# Side-chain swaps in a minibinder against a HAD superfamily hydrolase

Target, a putative hydrolase of the HAD superfamily from Actinomycetes: MPDTTAVHPGSAAPLDSATPVDSTAPLDSAKPLDVVWCDFGGVLTPHLDEAIGHVVEASGVPWPVLMAAAGEVARELGVTGLGPLELGLLSQQEWGARVAHALPPEQKSRVDLGRWDEYWYRDRPVNVELLEMLGELAATGVRIGMLTNSVAEWEPHRGRMLAGVTVFDAYVRSHEIGIAKPDPRIYAHADTVLAPSGGRVVLIDDLTANCEAAEANGWSSVHHVSTVDTVARLRAFAAR

Starting minibinder, 67 residues: MRERRKFSDRFRRFLKENWLLFSRFDSRFEEKFRELAKLDPDSPEYEEVMEEIEDIVEEFFEKFEPK

The site centred on a largely nonpolar, helical surface of the target, including I52, V56, W63, P64, M67 and A68. Around it lay the target's charged D49, E72 and R75, a loop with accessible backbone at G81, and a polar patch containing D39, D206, T208 and E212.

Every structure and effect on binding described here was computed, not measured. Each candidate carried one swap and was compared with the baseline, meaning the best design up to that point.

## 1. E to N at position 30

Swapping E to N at position 30, in the binder's second helix, decreased predicted affinity. E30 had rested against the target's T208 and hydrogen-bonded to that residue and to the backbone of A209. The N30 candidate could not be placed reliably, perhaps because a shorter, neutral amide was unable to maintain those bonds. The starting design remained the baseline.

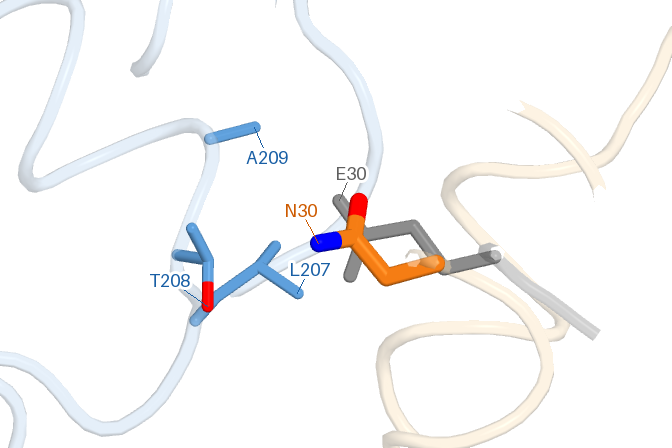
E to N at binder position 30, with the old side chain in gray, the new one in orange, and target residues L207, T208 and A209 in blue. Only one of the repeated predictions is pictured each time, with dashes for its possible hydrogen bonds; the description keeps to bonds found in a majority of the models.

## 2. N to D at position 18

With N to D at position 18, in the first helix, the candidate ranked about the same and was not kept. Both side chains hydrogen-bonded to the backbone of the target's G81, and D18 also touched T80. The two are nearly identical in size, so fit plausibly mattered more here than charge.

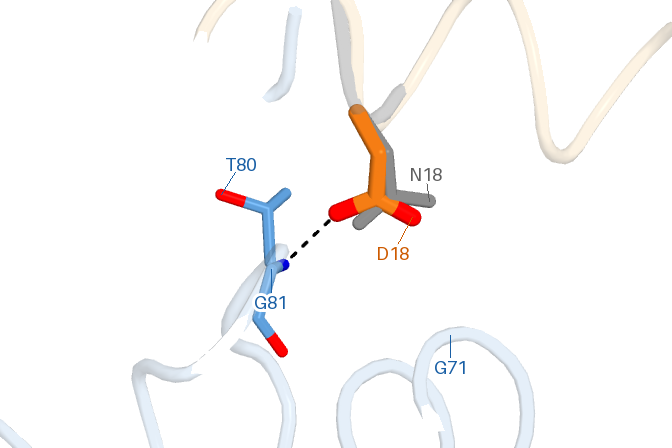
N to D at binder position 18, beside target residues G71, T80 and G81.

## 3. N to Y at position 18

The swap of N to Y at position 18 was predicted to weaken binding and was dropped. Whereas N18 had bonded to the target's G81 backbone, Y18 gave no dependable arrangement of the complex. Since D was tolerated, the likely difficulty was a bulky ring in a space suited to a short polar group.

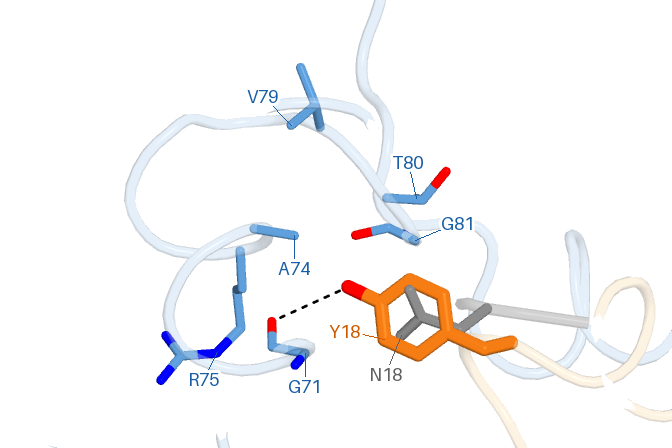
N to Y at binder position 18, with target residues including R75, T80 and G81.

## 4. R to Y at position 10

The candidate with R to Y at position 10, in the first helix, ranked worse, so R10 stayed. It had formed a salt bridge with the target's E72, despite lying near the like-charged R75. Placement with Y10 was uncertain, but losing the attraction may have cost more than relieving the repulsion gained.

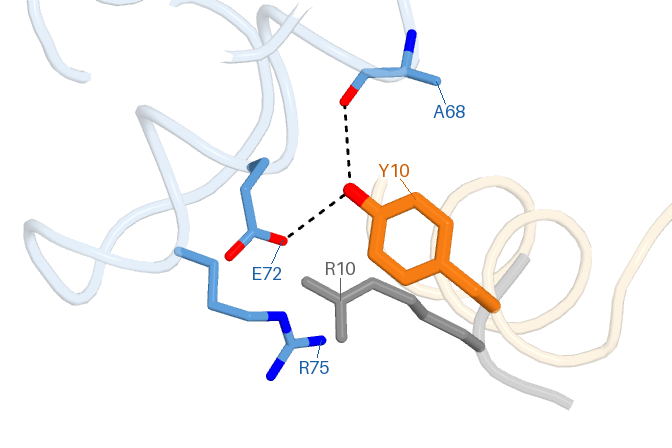
R to Y at binder position 10, near target residues A68, E72 and R75.

## 5. F to H at position 61

Predicted affinity increased with F to H at position 61, in the third helix, and this candidate became the baseline. F61 had covered the target's P62, P64 and V65, while the smaller, more polar H61 reached only the prolines.

The binder also shifted. Its F22 met the target's W63, its R24 formed a salt bridge with E86, and its E30 settled against L207. Binder R10 moved away from the target's R75, although R24 lost its bond to the G41 backbone and F25 left W63. The benefit may have come from this rearrangement more than from histidine's own contacts.

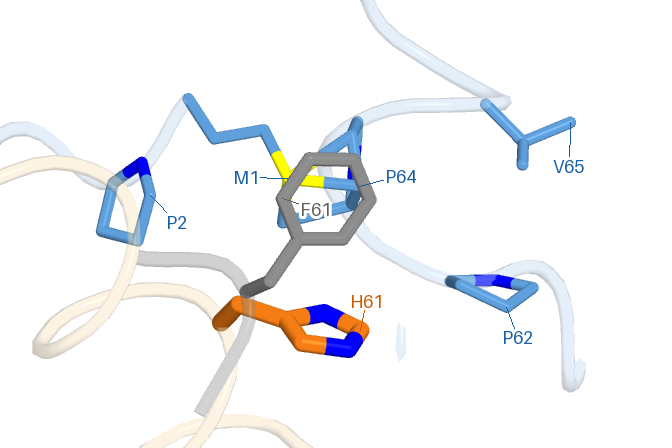
F to H at binder position 61, with target residues including P62, P64 and V65.

## 6. F to Y at position 60

Changing F to Y at position 60, also in the third helix, was predicted to destabilize the complex severely. F60 had lain against the target's D49 and W63, and no trustworthy pose emerged for Y60. The added hydroxyl may have been crowded or buried without a partner, though the contacts did not establish this. F60 was retained.

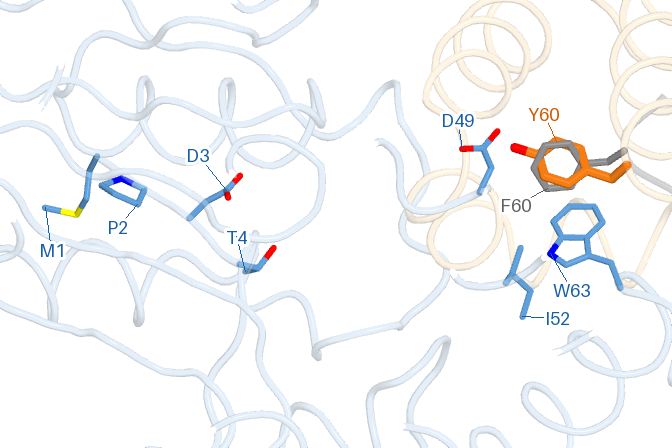
F to Y at binder position 60, with target residues including D49, I52 and W63.

## 7. V to R at position 57

After V to R at position 57, in the third helix, the candidate ranked far worse and was discarded. V57 had made a nonpolar contact with the target's W63. The R57 binder had no well-defined position, suggesting that a long, charged side chain fitted poorly against this surface.

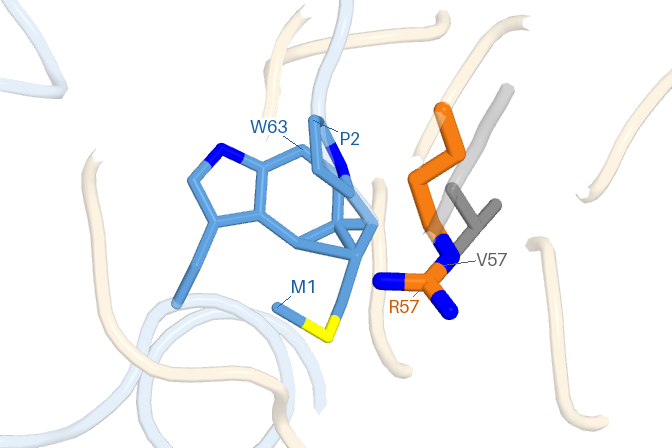
V to R at binder position 57, overlaid on the baseline's pose, with target residues M1, P2 and W63.

## 8. F to M at position 25

Swapping F to M at position 25, in the first helix, left predicted affinity essentially unchanged, and the baseline stood. F25 had contacted the target's L48, I52, M67 and W120, whereas M25 contacted I52 and W63. Elsewhere, binder E17 gained a salt bridge with the target's R75, and binder R34 met T208. A flexible nonpolar chain apparently could stand in for the ring, possibly helped by those additions.

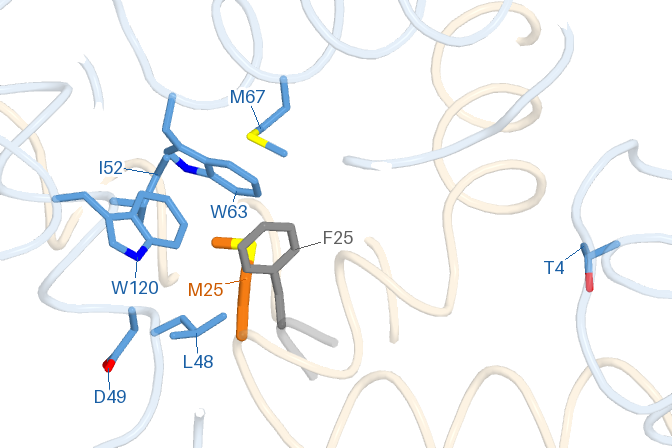
F to M at binder position 25, among target residues including L48, I52, W63, M67 and W120.

## 9. F to Q at position 29

The swap of F to Q at position 29, in the second helix, was predicted to weaken binding and was not adopted. Neither residue touched the target consistently, yet the binder moved: its F25 exchanged the target's M67 for W63, and its F60 reached I52. F29 may have supported the binder's own shape, but direct contacts did not explain the result.

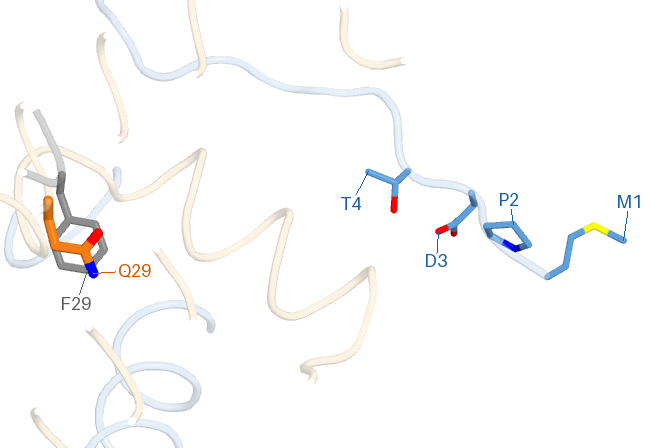
F to Q at binder position 29, with target residues M1, P2, D3 and T4.

## 10. K to N at position 63

Predicted affinity decreased sharply with K to N at position 63, in the third helix. K63 had formed a salt bridge with the target's D49, and the N63 complex could not be modelled with confidence. Asparagine has neither lysine's charge nor its reach, which probably accounted for the loss. The baseline kept K63.

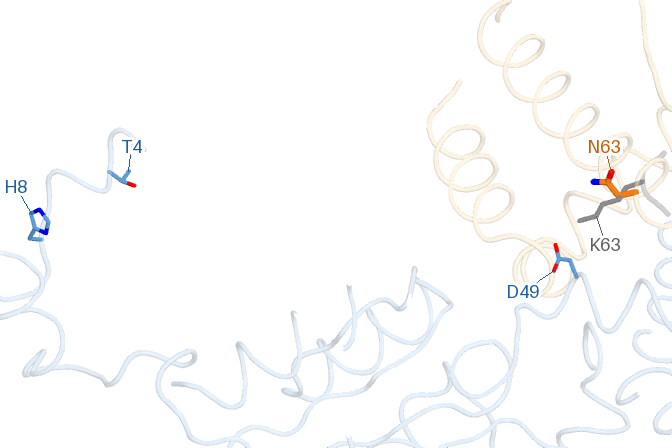
K to N at binder position 63, near target residues T4, H8 and D49.

## 11. E to N at position 30, with H61 present

Applied to the H61 baseline, E to N at position 30 ranked far worse and was again set aside. Here E30 had leaned on the target's L207 and T208, hydrogen-bonding to the T208 side chain and the backbone of T208 and A209. N30 once more left the pose uncertain. Losses in both backgrounds suggested that this patch favored glutamate's length, its charge, or both.

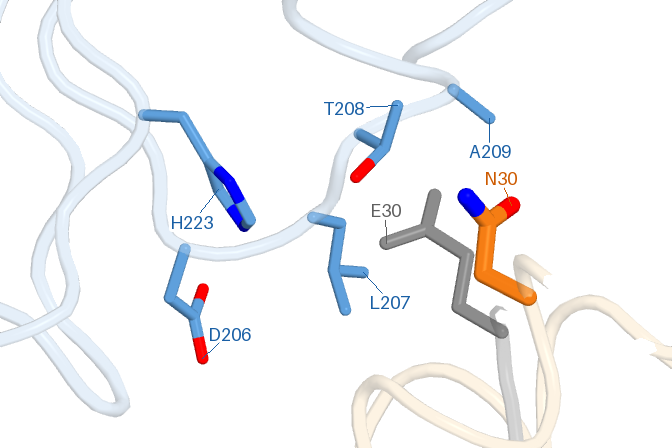
E to N at binder position 30, with target residues including L207, T208 and A209.

## 12. V to K at position 57

Changing V to K at position 57 was predicted to weaken binding greatly, so V57 stayed. Valine had sat against the target's W63, while lysine yielded no reliable placement. Together with the arginine result, this pointed to a position that was unsuited to long, positively charged side chains.

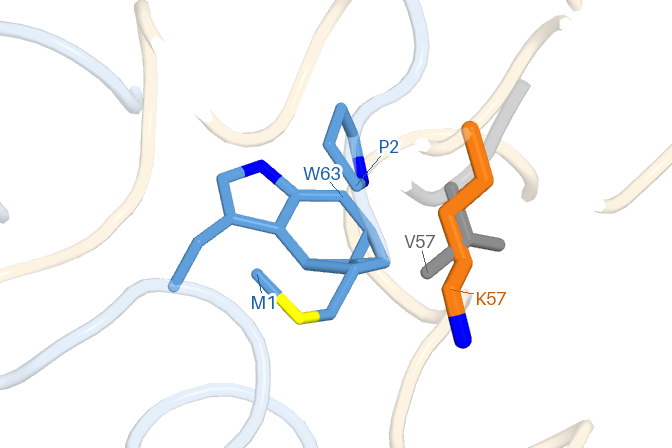
V to K at binder position 57, overlaid on the baseline's pose, with target residues M1, P2 and W63.

## 13. D to E at position 26

The candidate with D to E at position 26, in the loop between the first two helices, ranked worse and was dropped. D26 had no persistent contact with the target, and the E26 pose was unresolved, so contacts offered no explanation. Aspartate often stabilizes turns by bonding to nearby backbone, a role that a longer side chain might have disturbed.

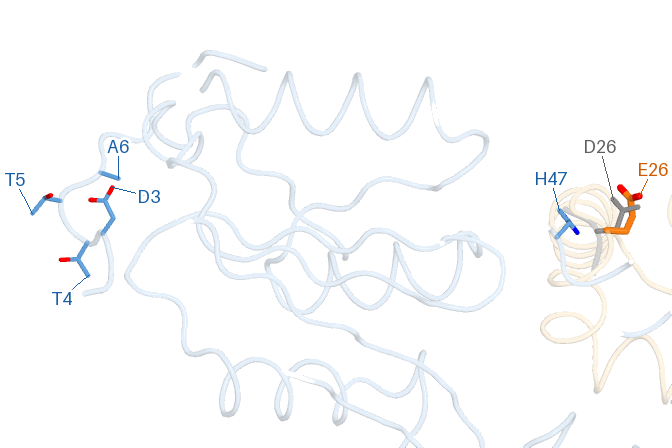
D to E at binder position 26, with target residues including D3, T4 and H47.

## 14. F to W at position 22

Swapping F to W at position 22, in the first helix, was predicted to stabilize the complex, and W22 joined H61 in the baseline. F22 had touched the target's W63, whereas W22 lay across P64 and M67.

The pose shifted, bringing binder F11, F25 and F64 onto the target's A68, W63 and I52, respectively. Binder R24, F25 and F60 gave up their respective contacts with L48, W120 and D49. The broader ring plausibly filled the nonpolar surface better, though its effect could not be separated from the shift.

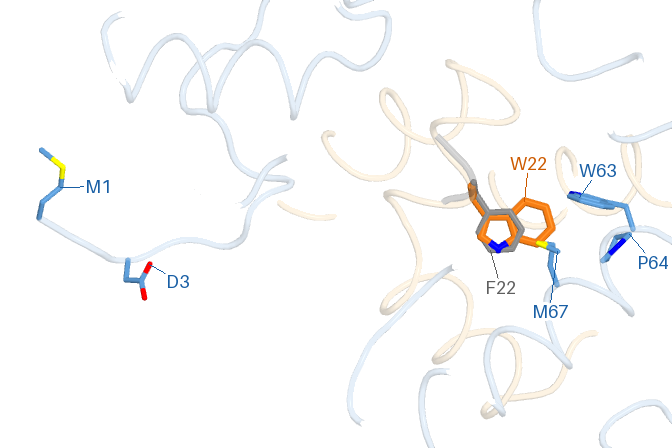
F to W at binder position 22, with target residues including W63, P64 and M67.

## 15. F to I at position 14

With F to I at position 14, in the first helix, the candidate ranked better and became the baseline. F14 had covered the target's M67, A68 and G71, while I14 sat against G71 and E72. Binder W22 gained contact with the target's W63 as binder F60 lost it. A compact, branched side chain may have fitted the target helix more comfortably and allowed W22 to settle.

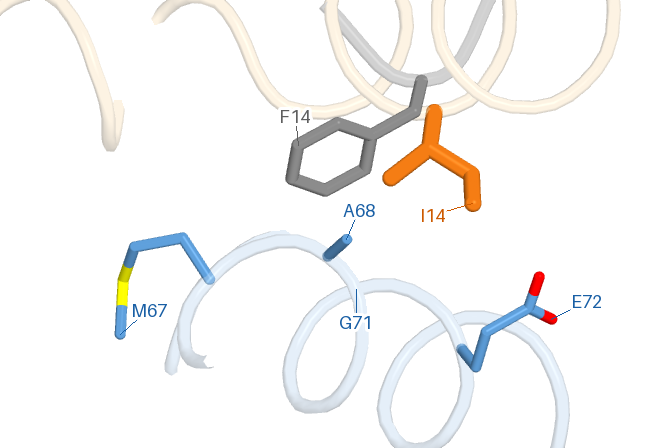
F to I at binder position 14, facing target residues M67, A68, G71 and E72.

## 16. H to F at position 61

Predicted affinity increased with H to F at position 61, which restored the starting residue and was kept. F61 retained histidine's contacts with the target's P62 and P64 and added V65, while binder F60 gained W63 and P64. Histidine had been preferred earlier, so the better ring apparently depended on context. With W22 and I14 present, phenylalanine may have let the third helix cover this nonpolar patch more fully.

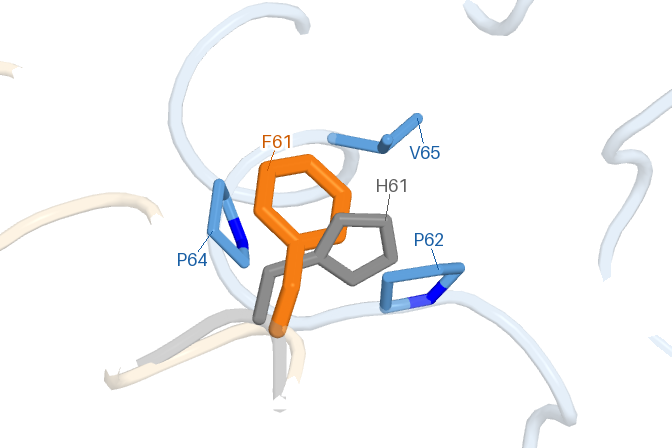
H to F at binder position 61, against target residues P62, P64 and V65.

## The best design

Candidate 16 was the best overall: MRERRKFSDRFRRILKENWLLWSRFDSRFEEKFRELAKLDPDSPEYEEVMEEIEDIVEEFFEKFEPK

It differed from the start only by F to I at position 14 and F to W at position 22. It ranked far better than the starting design, and its interface was predicted with confidence.

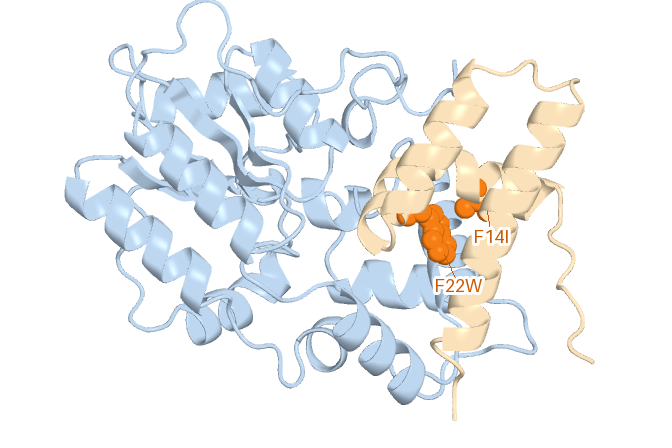
The final complex, with the target in pale blue, the binder in pale orange, and the side chains that differ from the start as orange spheres.

## What the target wanted from a binder

The predictions favored a nonpolar centre with side chains sized to their surroundings. On the binder, this meant a broad W22 over the target's W63, P64 and M67, a compact I14 against A68, G71 and E72, and F or M at position 25 near I52. The third helix contributed V57, F60 and F61 around the target's P64, with F preferred to H at position 61 once W22 and I14 were present.

At the edges, the favored binder residues were R10 opposite the target's E72, K63 opposite D49, E30 at T208 and A209, and a short N or D at position 18 beside G81. Binder R24 and R34 also formed salt bridges, and L21, F64 and P66 added nonpolar contacts, but these positions were never varied.

The predictions argued against long positive side chains at binder position 57, tyrosine at 10, 18 or 60, and asparagine at 30 or 63. They also favored keeping D26 and F29, even though neither made steady contact with the target.